# Binder Replacements Against an Hpt Domain Protein from Planctomycetota

Target: Hpt domain protein, from Planctomycetota

Target sequence: MNSAVAAKRVLVSQLLAEDADMRDIVEEFVAGLDARVAELRAAYDRLDWDNLAMFAHRLKGAGGSYGYPDIGRIGAALEADFRVRRGDNFGAAIAELDELVRAARAGLSVR

Starting nanobody sequence: EVQLVESGGGVVQPGGSLRLSCVASRIGYDLGLVAWYRQTPGNQRDWLATIAAEGTTWYADSVKGRFTVSRDNAKNTVYLQMNSLRPEDTALYYCRDLAHKYWGQGTLVTVSS

Co-folded model of the target and the binder:
């Protein structure tokens, strides 16, 4: 393993890498990710399992569509948990999602 | 696995209109982020318009004001309304759900006097 002081993680959208015409579309998605995380947190504070599952389902689909499969995988894992009213992994999943949001923003600066 | 099916192409005179339709080949698949493209022989596919599941739209400069993308979620269908058609719009038109990499057969639009 090389040094832990290496550059912060950068995620480039697979959609943007494939089709530069999609830049504005991908940028709007990334700009909206904080709001998606906030709606998950708010629904979790209320233990609103139905809305949690719906929001996670939408995150799963959007992650795939906008070219961020790691975000989609978190959405899928959360959806599976929420459908059975399980939340034990929420804190870890949100921490990982926050890091991926940061990495996705960094990826938009790559030209 | 999931492939979209385009329809509504045909032959039209300059200045005419056509509406293209886009449906999923698999029952129960809800369309997500859908884009329209067109292609002439020997050229790359050109992006035209995209519509998000919630209805936000984006257009290429070349078609703004003439083409409108829309969706009817009850019918799970995306449309491309093409107005003021010109001979340079002659092409094979494709829709694609951007979560998937498959291309359908497309629908041919011919604009000819």
């Amino acid at each position: 393993m090389n040094s832990a002081v290496a550059a912060k993680r950068v995620l480039v959208s697979q959609l943007l890498a494939e089709d530069a015409d999609m830049r504005d579309i991908v940028e709007e998605f990334v700009a909206g990710l904080d709001a998606r995380v906030a709606e998950l947190r708010a629904a979790y504070d209320r233990l609103d399992w139905d809305n949690l599952a719906m929001f996670a389902h939408r995150l799963k689909g959007a992650g795939g569509s906008y070219g961020y499969p790691d975000i989609g995988r978190i959405g899928a894992a959360l959806e599976a948990d929420f459908r059975v009213r399980r939340g034990d992994n929420f804190g870890a999943a949100i921490a990982e999602l926050d890091e991926l949001v940061r990495a996705a923003r960094a990826g938009l600066s790559v030209r | 696995e999931v492939q979209l099916v385009e329809s509504g192409g045909g032959v039209v005179q300059p200045g005419g209109s056509l509406r293209l339709s886009c449906v999923a080949s698999r029952i129960g698949y809800d369309l997500g982020l859908v884009a329209w493209y067109r292609q002439t022989p020997g050229n790359q596919r050109d992006w035209l318009a995209t519509i998000a599941a919630e209805g936000t739209t984006w257009y290429a400069d070349s078609v703004k004001g003439r083409f409108t993308v829309s969706r009817d979620n009850a019918k799970n269908t995306v449309y491309l309304q093409m107005n003021s058609l010109r001979p340079e719009d002659t092409a094979l038109y494709y829709c694609r759900d951007l979560a998937h990499k498959y291309w359908g057969q497309g629908t041919l639009v011919t604009v000819s006097s």

All structures, contacts and binding outcomes below are inferred by computation, not observed in experiments. Residues are numbered sequentially along each chain.

## Trial 1: L98N

L98N, a replacement in CDR3 of the binder, scores below the parent sequence, which is the best design so far and here the starting design. In the parent, the binder's Leu98 rests against Leu15 and Met22 of the target. Asn98 keeps the contact with Leu15 but loses the one with Met22. The likely reason is polarity: an amide side chain is a poor partner for two apolar residues. Leu98 stays.

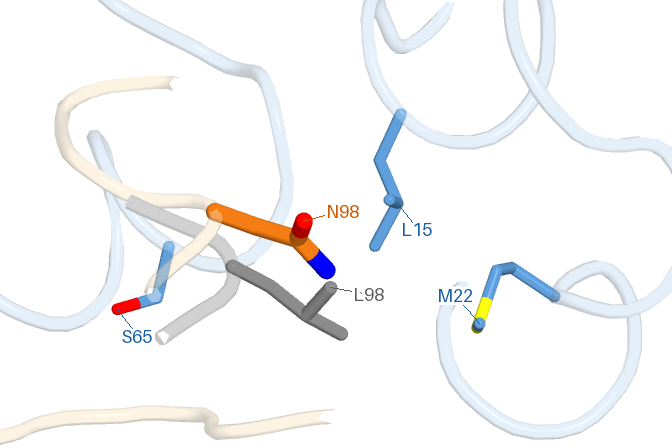
Close-up of L98N, with the old side chain in gray, the new one in orange and target residues Leu15, Met22 and Ser65 in blue. Each close-up shows one of several predicted models, with close polar atoms joined by dashes; the description keeps to bonds found in a majority of the models.

## Trial 2: D97Q

The next replacement, D97Q, is one position earlier in CDR3, and it also scores below the parent sequence. Neither the binder's Asp97 nor Gln97 holds a lasting contact with the target in the models. The change removes a negative charge while leaving a polar side chain, but the contacts do not explain the lower score. Asp97 is retained.

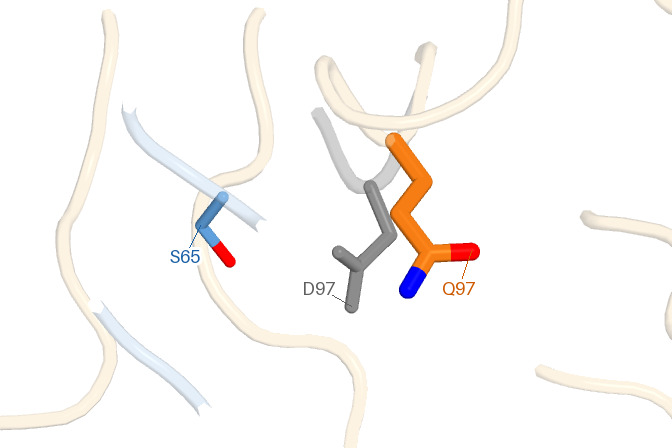
Close-up of D97Q, with target residue Ser65.

## Trial 3: A52N

A52N, in CDR2, scores above the parent sequence. The binder's Ala52 makes only a glancing contact with the target's Tyr66, whereas Asn52 forms a hydrogen bond to it. A plausible reading is that the polar amide gives Tyr66 a partner that alanine's small methyl group cannot provide. Asn52 is carried forward, and the parent sequence now includes it.

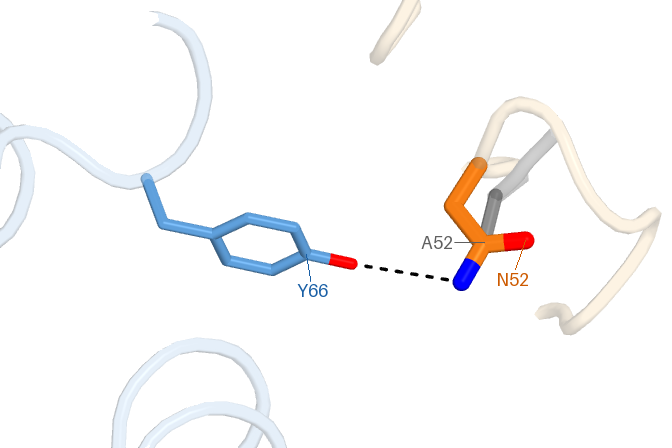
Close-up of A52N, with target residue Tyr66.

## Trial 4: L98N

L98N returns, this time alongside Asn52, and again it scores below the parent sequence. The contacts change as they did in the first trial: the binder's Leu98 touches Leu15 and Met22 of the target, while Asn98 touches only Leu15. The same inference applies, that a polar side chain suits this apolar patch poorly, and the new residue at position 52 does not alter the result. Leu98 remains in the parent.

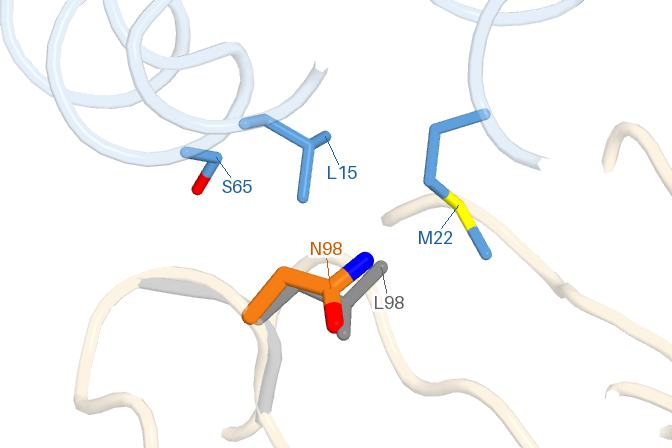
Close-up of L98N, with target residues Leu15, Met22 and Ser65.

## Trial 5: A99K

With A99K, in CDR3, the design scores far below the parent sequence. The binder's Ala99 lies close to Gly64 and Ser65 of the target, touching both only lightly. For the lysine variant, the prediction gives no reliable placement of the binder, so no new contacts can be read. One possible cause is size, since a long, charged side chain replaces a very small one beside two small target residues. Ala99 is kept.

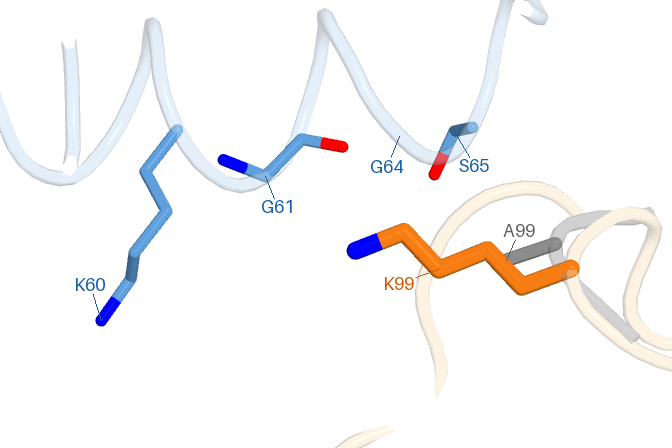
Close-up of A99K, with the variant laid onto the earlier design's pose and target residues Lys60, Gly61, Gly64 and Ser65.

## Trial 6: L33V + N52Q

L33V in CDR1 and N52Q in CDR2 are made together, and the pair scores far below the parent sequence. Before the change, the binder's Leu33 sits against Ser65 and Tyr66 of the target, and Asn52 hydrogen-bonds to Tyr66. Afterwards, the model no longer places the binder dependably, so the fate of either contact is unknown. Valine is smaller than leucine and glutamine is longer than asparagine, but the trial cannot say which replacement matters more. Both are dropped.

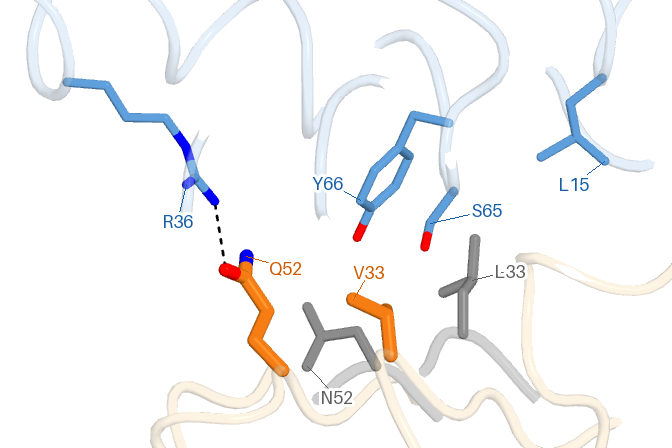
Close-up of L33V + N52Q, with target residues Leu15, Arg36, Ser65 and Tyr66.

## Trial 7: N52S

N52S scores below the parent sequence. In this CDR2 position, the binder's Asn52 hydrogen-bonds to Tyr66 of the target; Ser52 merely grazes the same residue. Serine is also polar, so the inferred problem is its size: the shorter side chain appears unable to keep up the interaction. Asn52 stays in the parent.

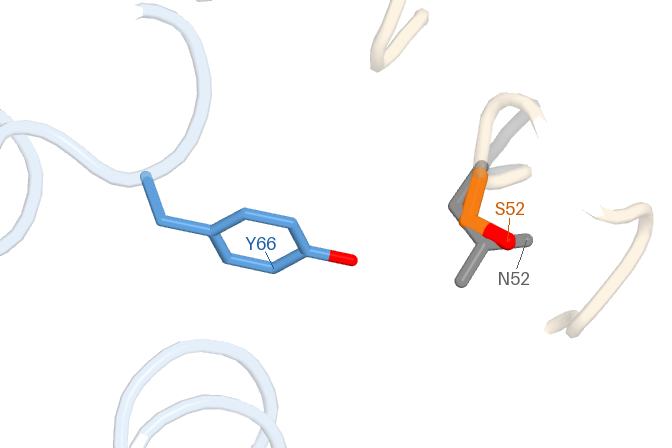
Close-up of N52S, with target residue Tyr66.

## Trial 8: L98F

For L98F, in CDR3, the result is again a score below the parent sequence. Here the contact list does not change: both Leu98 and Phe98 of the binder rest against Leu15 and Met22 of the target. Phenylalanine is apolar, like leucine, but larger and aromatic. The contacts alone do not show why it does less well, and Leu98 is retained.

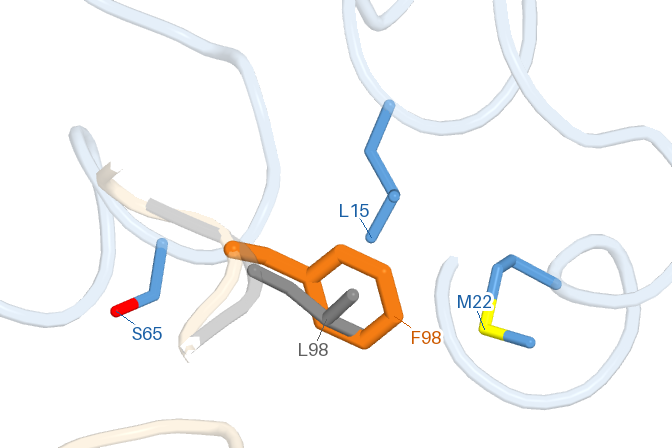
Close-up of L98F, with target residues Leu15, Met22 and Ser65.

## Trial 9: N52P

N52P scores below the parent sequence, even though the modelled interface gains several contacts. The binder's Asn52 gives up its hydrogen bond to the target's Tyr66, and Pro52 lies against Ile25 instead. Elsewhere in the binder, Glu54 forms a salt bridge with Arg58 of the target, Thr56 hydrogen-bonds to Glu28, and Trp58 reaches Asp24. These gains do not make up the difference. Proline's side chain has no polar group to offer Tyr66, which may be part of the reason. Asn52 remains.

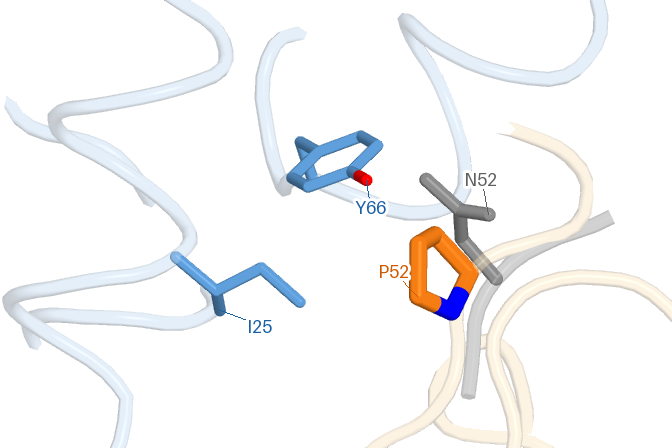
Close-up of N52P, with target residues Ile25 and Tyr66.

## Trial 10: L33Y

L33Y, in CDR1, scores far below the parent sequence. The binder's Leu33 makes apolar contact with Ser65 and Tyr66 of the target, but the tyrosine variant has no trustworthy predicted placement. Tyrosine is bulkier than leucine and carries a hydroxyl group, so either size or polarity could be at fault; the model does not separate them. Leu33 stays.

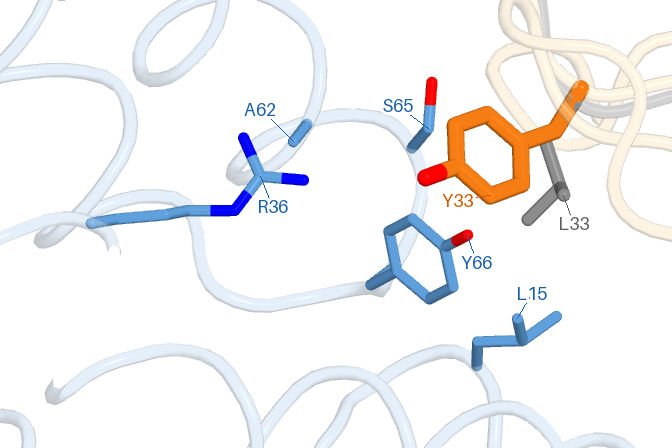
Close-up of L33Y, with the variant laid onto the earlier design's pose and target residues Leu15, Arg36, Ala62, Ser65 and Tyr66.

## Trial 11: L33T + L98F

L33T in CDR1 and L98F in CDR3, tried together, score far below the parent sequence. The parent's Leu33 touches Ser65 and Tyr66 of the target, and its Leu98 touches Leu15 and Met22. The double variant has no reliably predicted position on the target. L98F alone, on this same parent, costs less than the pair does, so L33T probably adds to the loss. Threonine is smaller and more polar than leucine, which fits that inference. Neither replacement is kept.

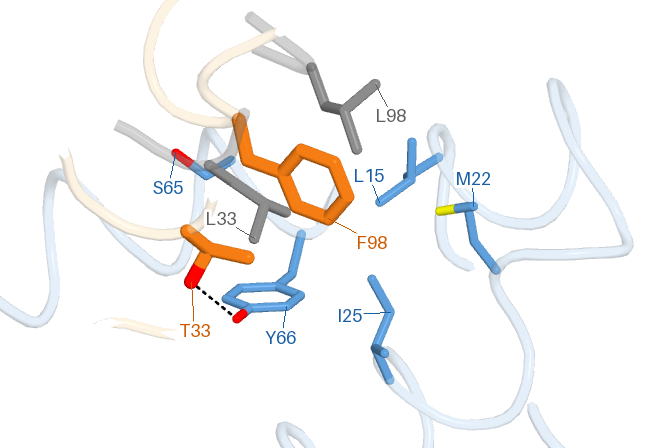
Close-up of L33T + L98F, with target residues Leu15, Met22, Ile25, Ser65 and Tyr66.

## Trial 12: D30E + L98M

D30E in CDR1 and L98M in CDR3 together score above the parent sequence. The binder's Asp30 has no lasting contact with the target, while Glu30 comes lightly against His57, in keeping with its longer side chain. At position 98, leucine touches Leu15 and Met22; methionine keeps only Leu15, but it remains apolar. The gain belongs to the pair, since neither replacement is tested alone. Both are carried forward.

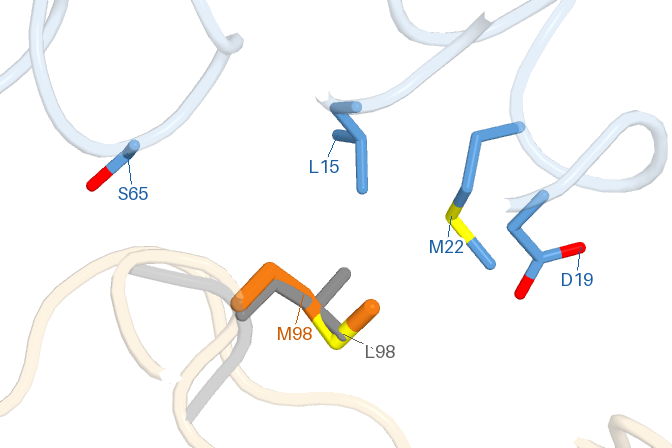
Close-up of L98M, with target residues Leu15, Asp19, Met22 and Ser65.

## Trial 13: T56R

T56R, in CDR2, scores above the parent sequence. The binder's Thr56 only skims Glu28 of the target, whereas Arg56 forms a salt bridge with it. The opposite charges offer a simple explanation: the long, positive side chain meets an acidic residue that threonine hardly engages. Arg56 joins Glu30, Asn52 and Met98 in the parent sequence.

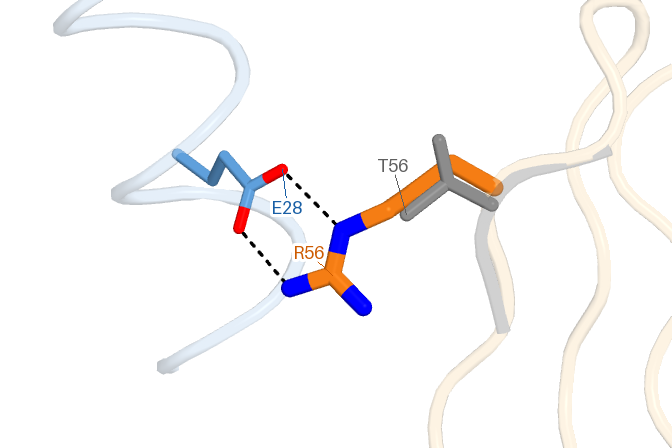
Close-up of T56R, with target residue Glu28.

## Trial 14: E54Q + R56E

Two CDR2 replacements, E54Q and R56E, together score far below the parent sequence. The binder's Glu54 lightly contacts Arg36 and Arg58 of the target; Gln54 keeps only a slight contact with Arg36. Arg56 loses its salt bridge with Glu28, and Glu56 has no steady contact in its place. Both changes weaken charge pairing, with Glu56 now having the same charge as Glu28. Their separate shares are unknown. Glu54 and Arg56 are retained.

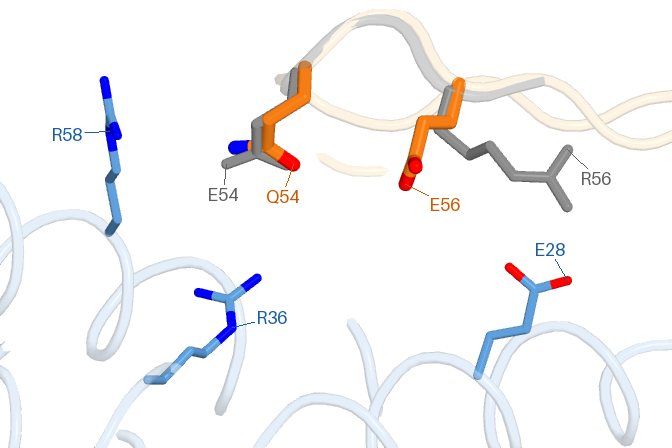
Close-up of E54Q + R56E, with target residues Glu28, Arg36 and Arg58.

## Trial 15: M98F

M98F tests phenylalanine in CDR3 again, now in place of methionine, and scores below the parent sequence. The binder's Met98 rests against Leu15 of the target, while Phe98 touches Leu15, Met22 and Ser65. The variant therefore makes more contacts here without a better outcome, and the contacts do not explain why. Met98 stays.

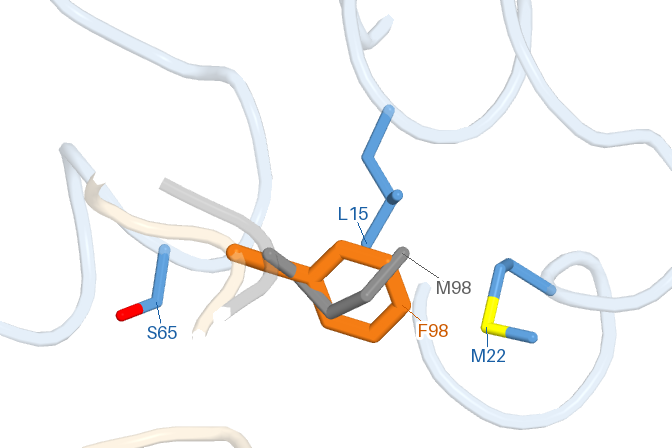
Close-up of M98F, with target residues Leu15, Met22 and Ser65.

## Trial 16: E30I + A99K

E30I in CDR1 and A99K in CDR3 together score far below the parent sequence. In this parent, the binder's Glu30 hydrogen-bonds to His57 of the target, and Ile30, which has no polar group in its side chain, loses that contact. Lys99 lies against Gly64, where Ala99 only brushes Gly64 and Ser65. A99K also does very poorly alone on an earlier parent, so it may account for much of the drop, but the share due to E30I is not isolated. Glu30 and Ala99 remain.

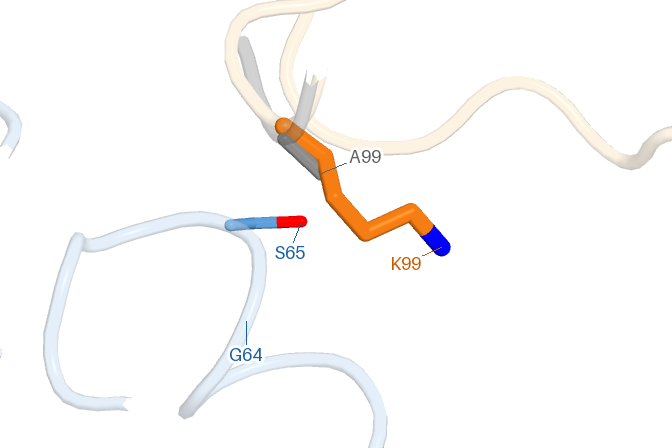
Close-up of A99K, with target residues Gly64 and Ser65.

## Trial 17: N52D

N52D, in CDR2, scores below the parent sequence. Like Asn52, the binder's Asp52 hydrogen-bonds to Tyr66 of the target, so that contact cannot account for the difference. Elsewhere, the binder's Trp58 gains a hydrogen bond to Glu28, but Arg56 comes close to the target's Arg36. The nearness of two positive charges is a possible, unproven cause. Asn52 is kept.

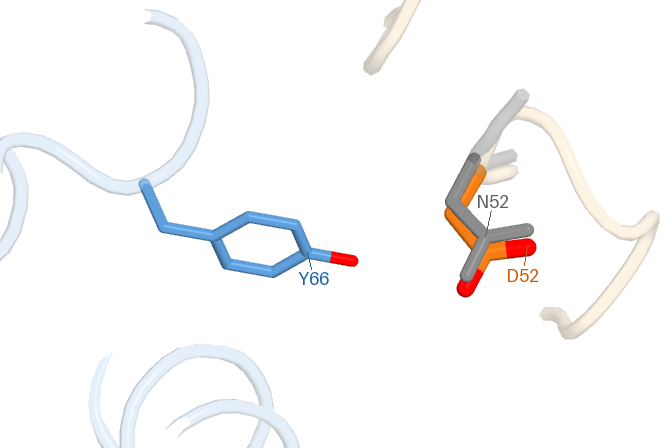
Close-up of N52D, with target residue Tyr66.

## Trial 18: L33K

L33K, in CDR1, scores far below the parent sequence, and the binder is predicted to sit differently on the target. The parent's Leu33 touches Ile25, Ser65 and Tyr66. In the new pose, Lys33 forms salt bridges with Asp21 and Asp24 of the target, and its side chain hydrogen-bonds to the backbone of Asp21. These polar contacts do not compensate, perhaps because a charged side chain cannot replace leucine's apolar contacts. Leu33 stays.

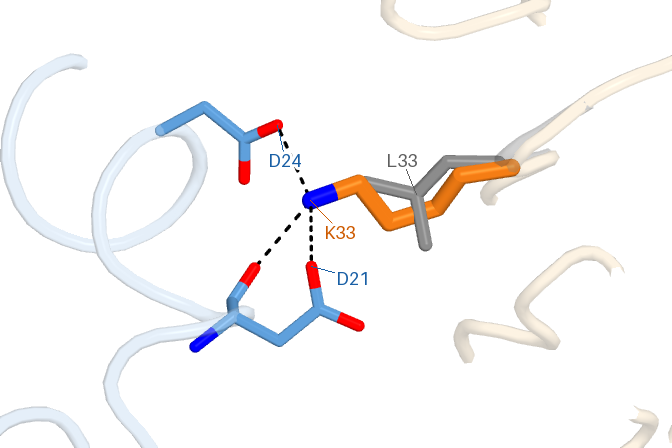
Close-up of L33K, with the old binder laid onto the new pose and target residues Asp21 and Asp24.

## The final design: D30E + A52N + T56R + L98M

The best design combines the replacements carried forward from three trials, and it scores far above the starting design. Its predicted interface is a confident one.

Final nanobody sequence: EVQLVESGGGVVQPGGSLRLSCVASRIGYELGLVAWYRQTPGNQRDWLATINAEGRTWYADSVKGRFTVSRDNAKNTVYLQMNSLRPEDTALYYCRDMAHKYWGQGTLVTVSS

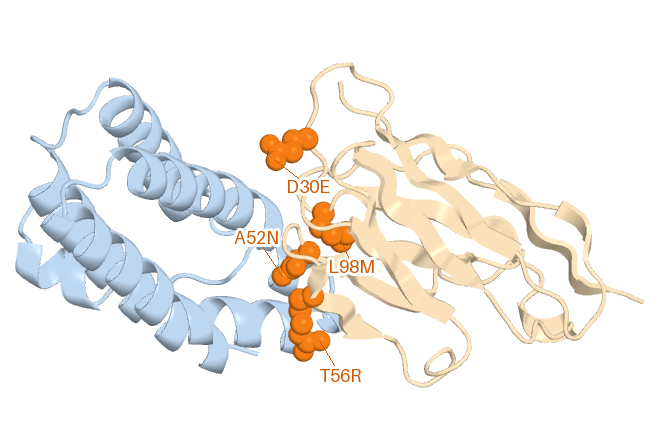
The whole final complex, with the target in pale blue, the binder in pale orange and the side chains that differ from the start as orange spheres.

## What this target wants from a binder

The predictions favor an apolar center with well-placed polar and charged contacts around it. At position 33, they favor leucine, which meets Ile25, Ser65 and Tyr66 of the target. Tyrosine and lysine each do far worse alone, and valine and threonine appear only in pairs that fail just as heavily. Position 98 favors a flexible apolar side chain against Leu15. Asparagine and phenylalanine both score lower there, while methionine's advantage over leucine is uncertain because it arrives together with D30E.

At position 52, asparagine is the best residue tried, with its hydrogen bond to Tyr66. That bond is not sufficient by itself, as aspartate forms it too and still scores lower. Position 56 favors a positive side chain facing Glu28, and arginine's benefit there is seen in isolation. Glutamate at position 30 can hydrogen-bond to His57, but its value is tested only alongside other changes. The same caution applies to keeping Glu54 near Arg36 and Arg58.

Position 99 is best left small: lysine fares very badly alone and again in a pair. Asp97 is also better kept than changed to glutamine, though the contacts offer no reason.

Several other binder residues support the final model without being tested. Tyr37 hydrogen-bonds to Asp19, Trp47 covers Asp21 and Met22, Thr50 meets Ile25, Trp58 lies against Ile25 and Glu28, and Arg96 forms a salt bridge with Glu18. Keeping them is a reasonable default, not a tested lesson.

The broader caution is that more contacts do not guarantee a better prediction. N52P, M98F and L33K all gain interactions yet score lower, so a new contact is best weighed against what it displaces.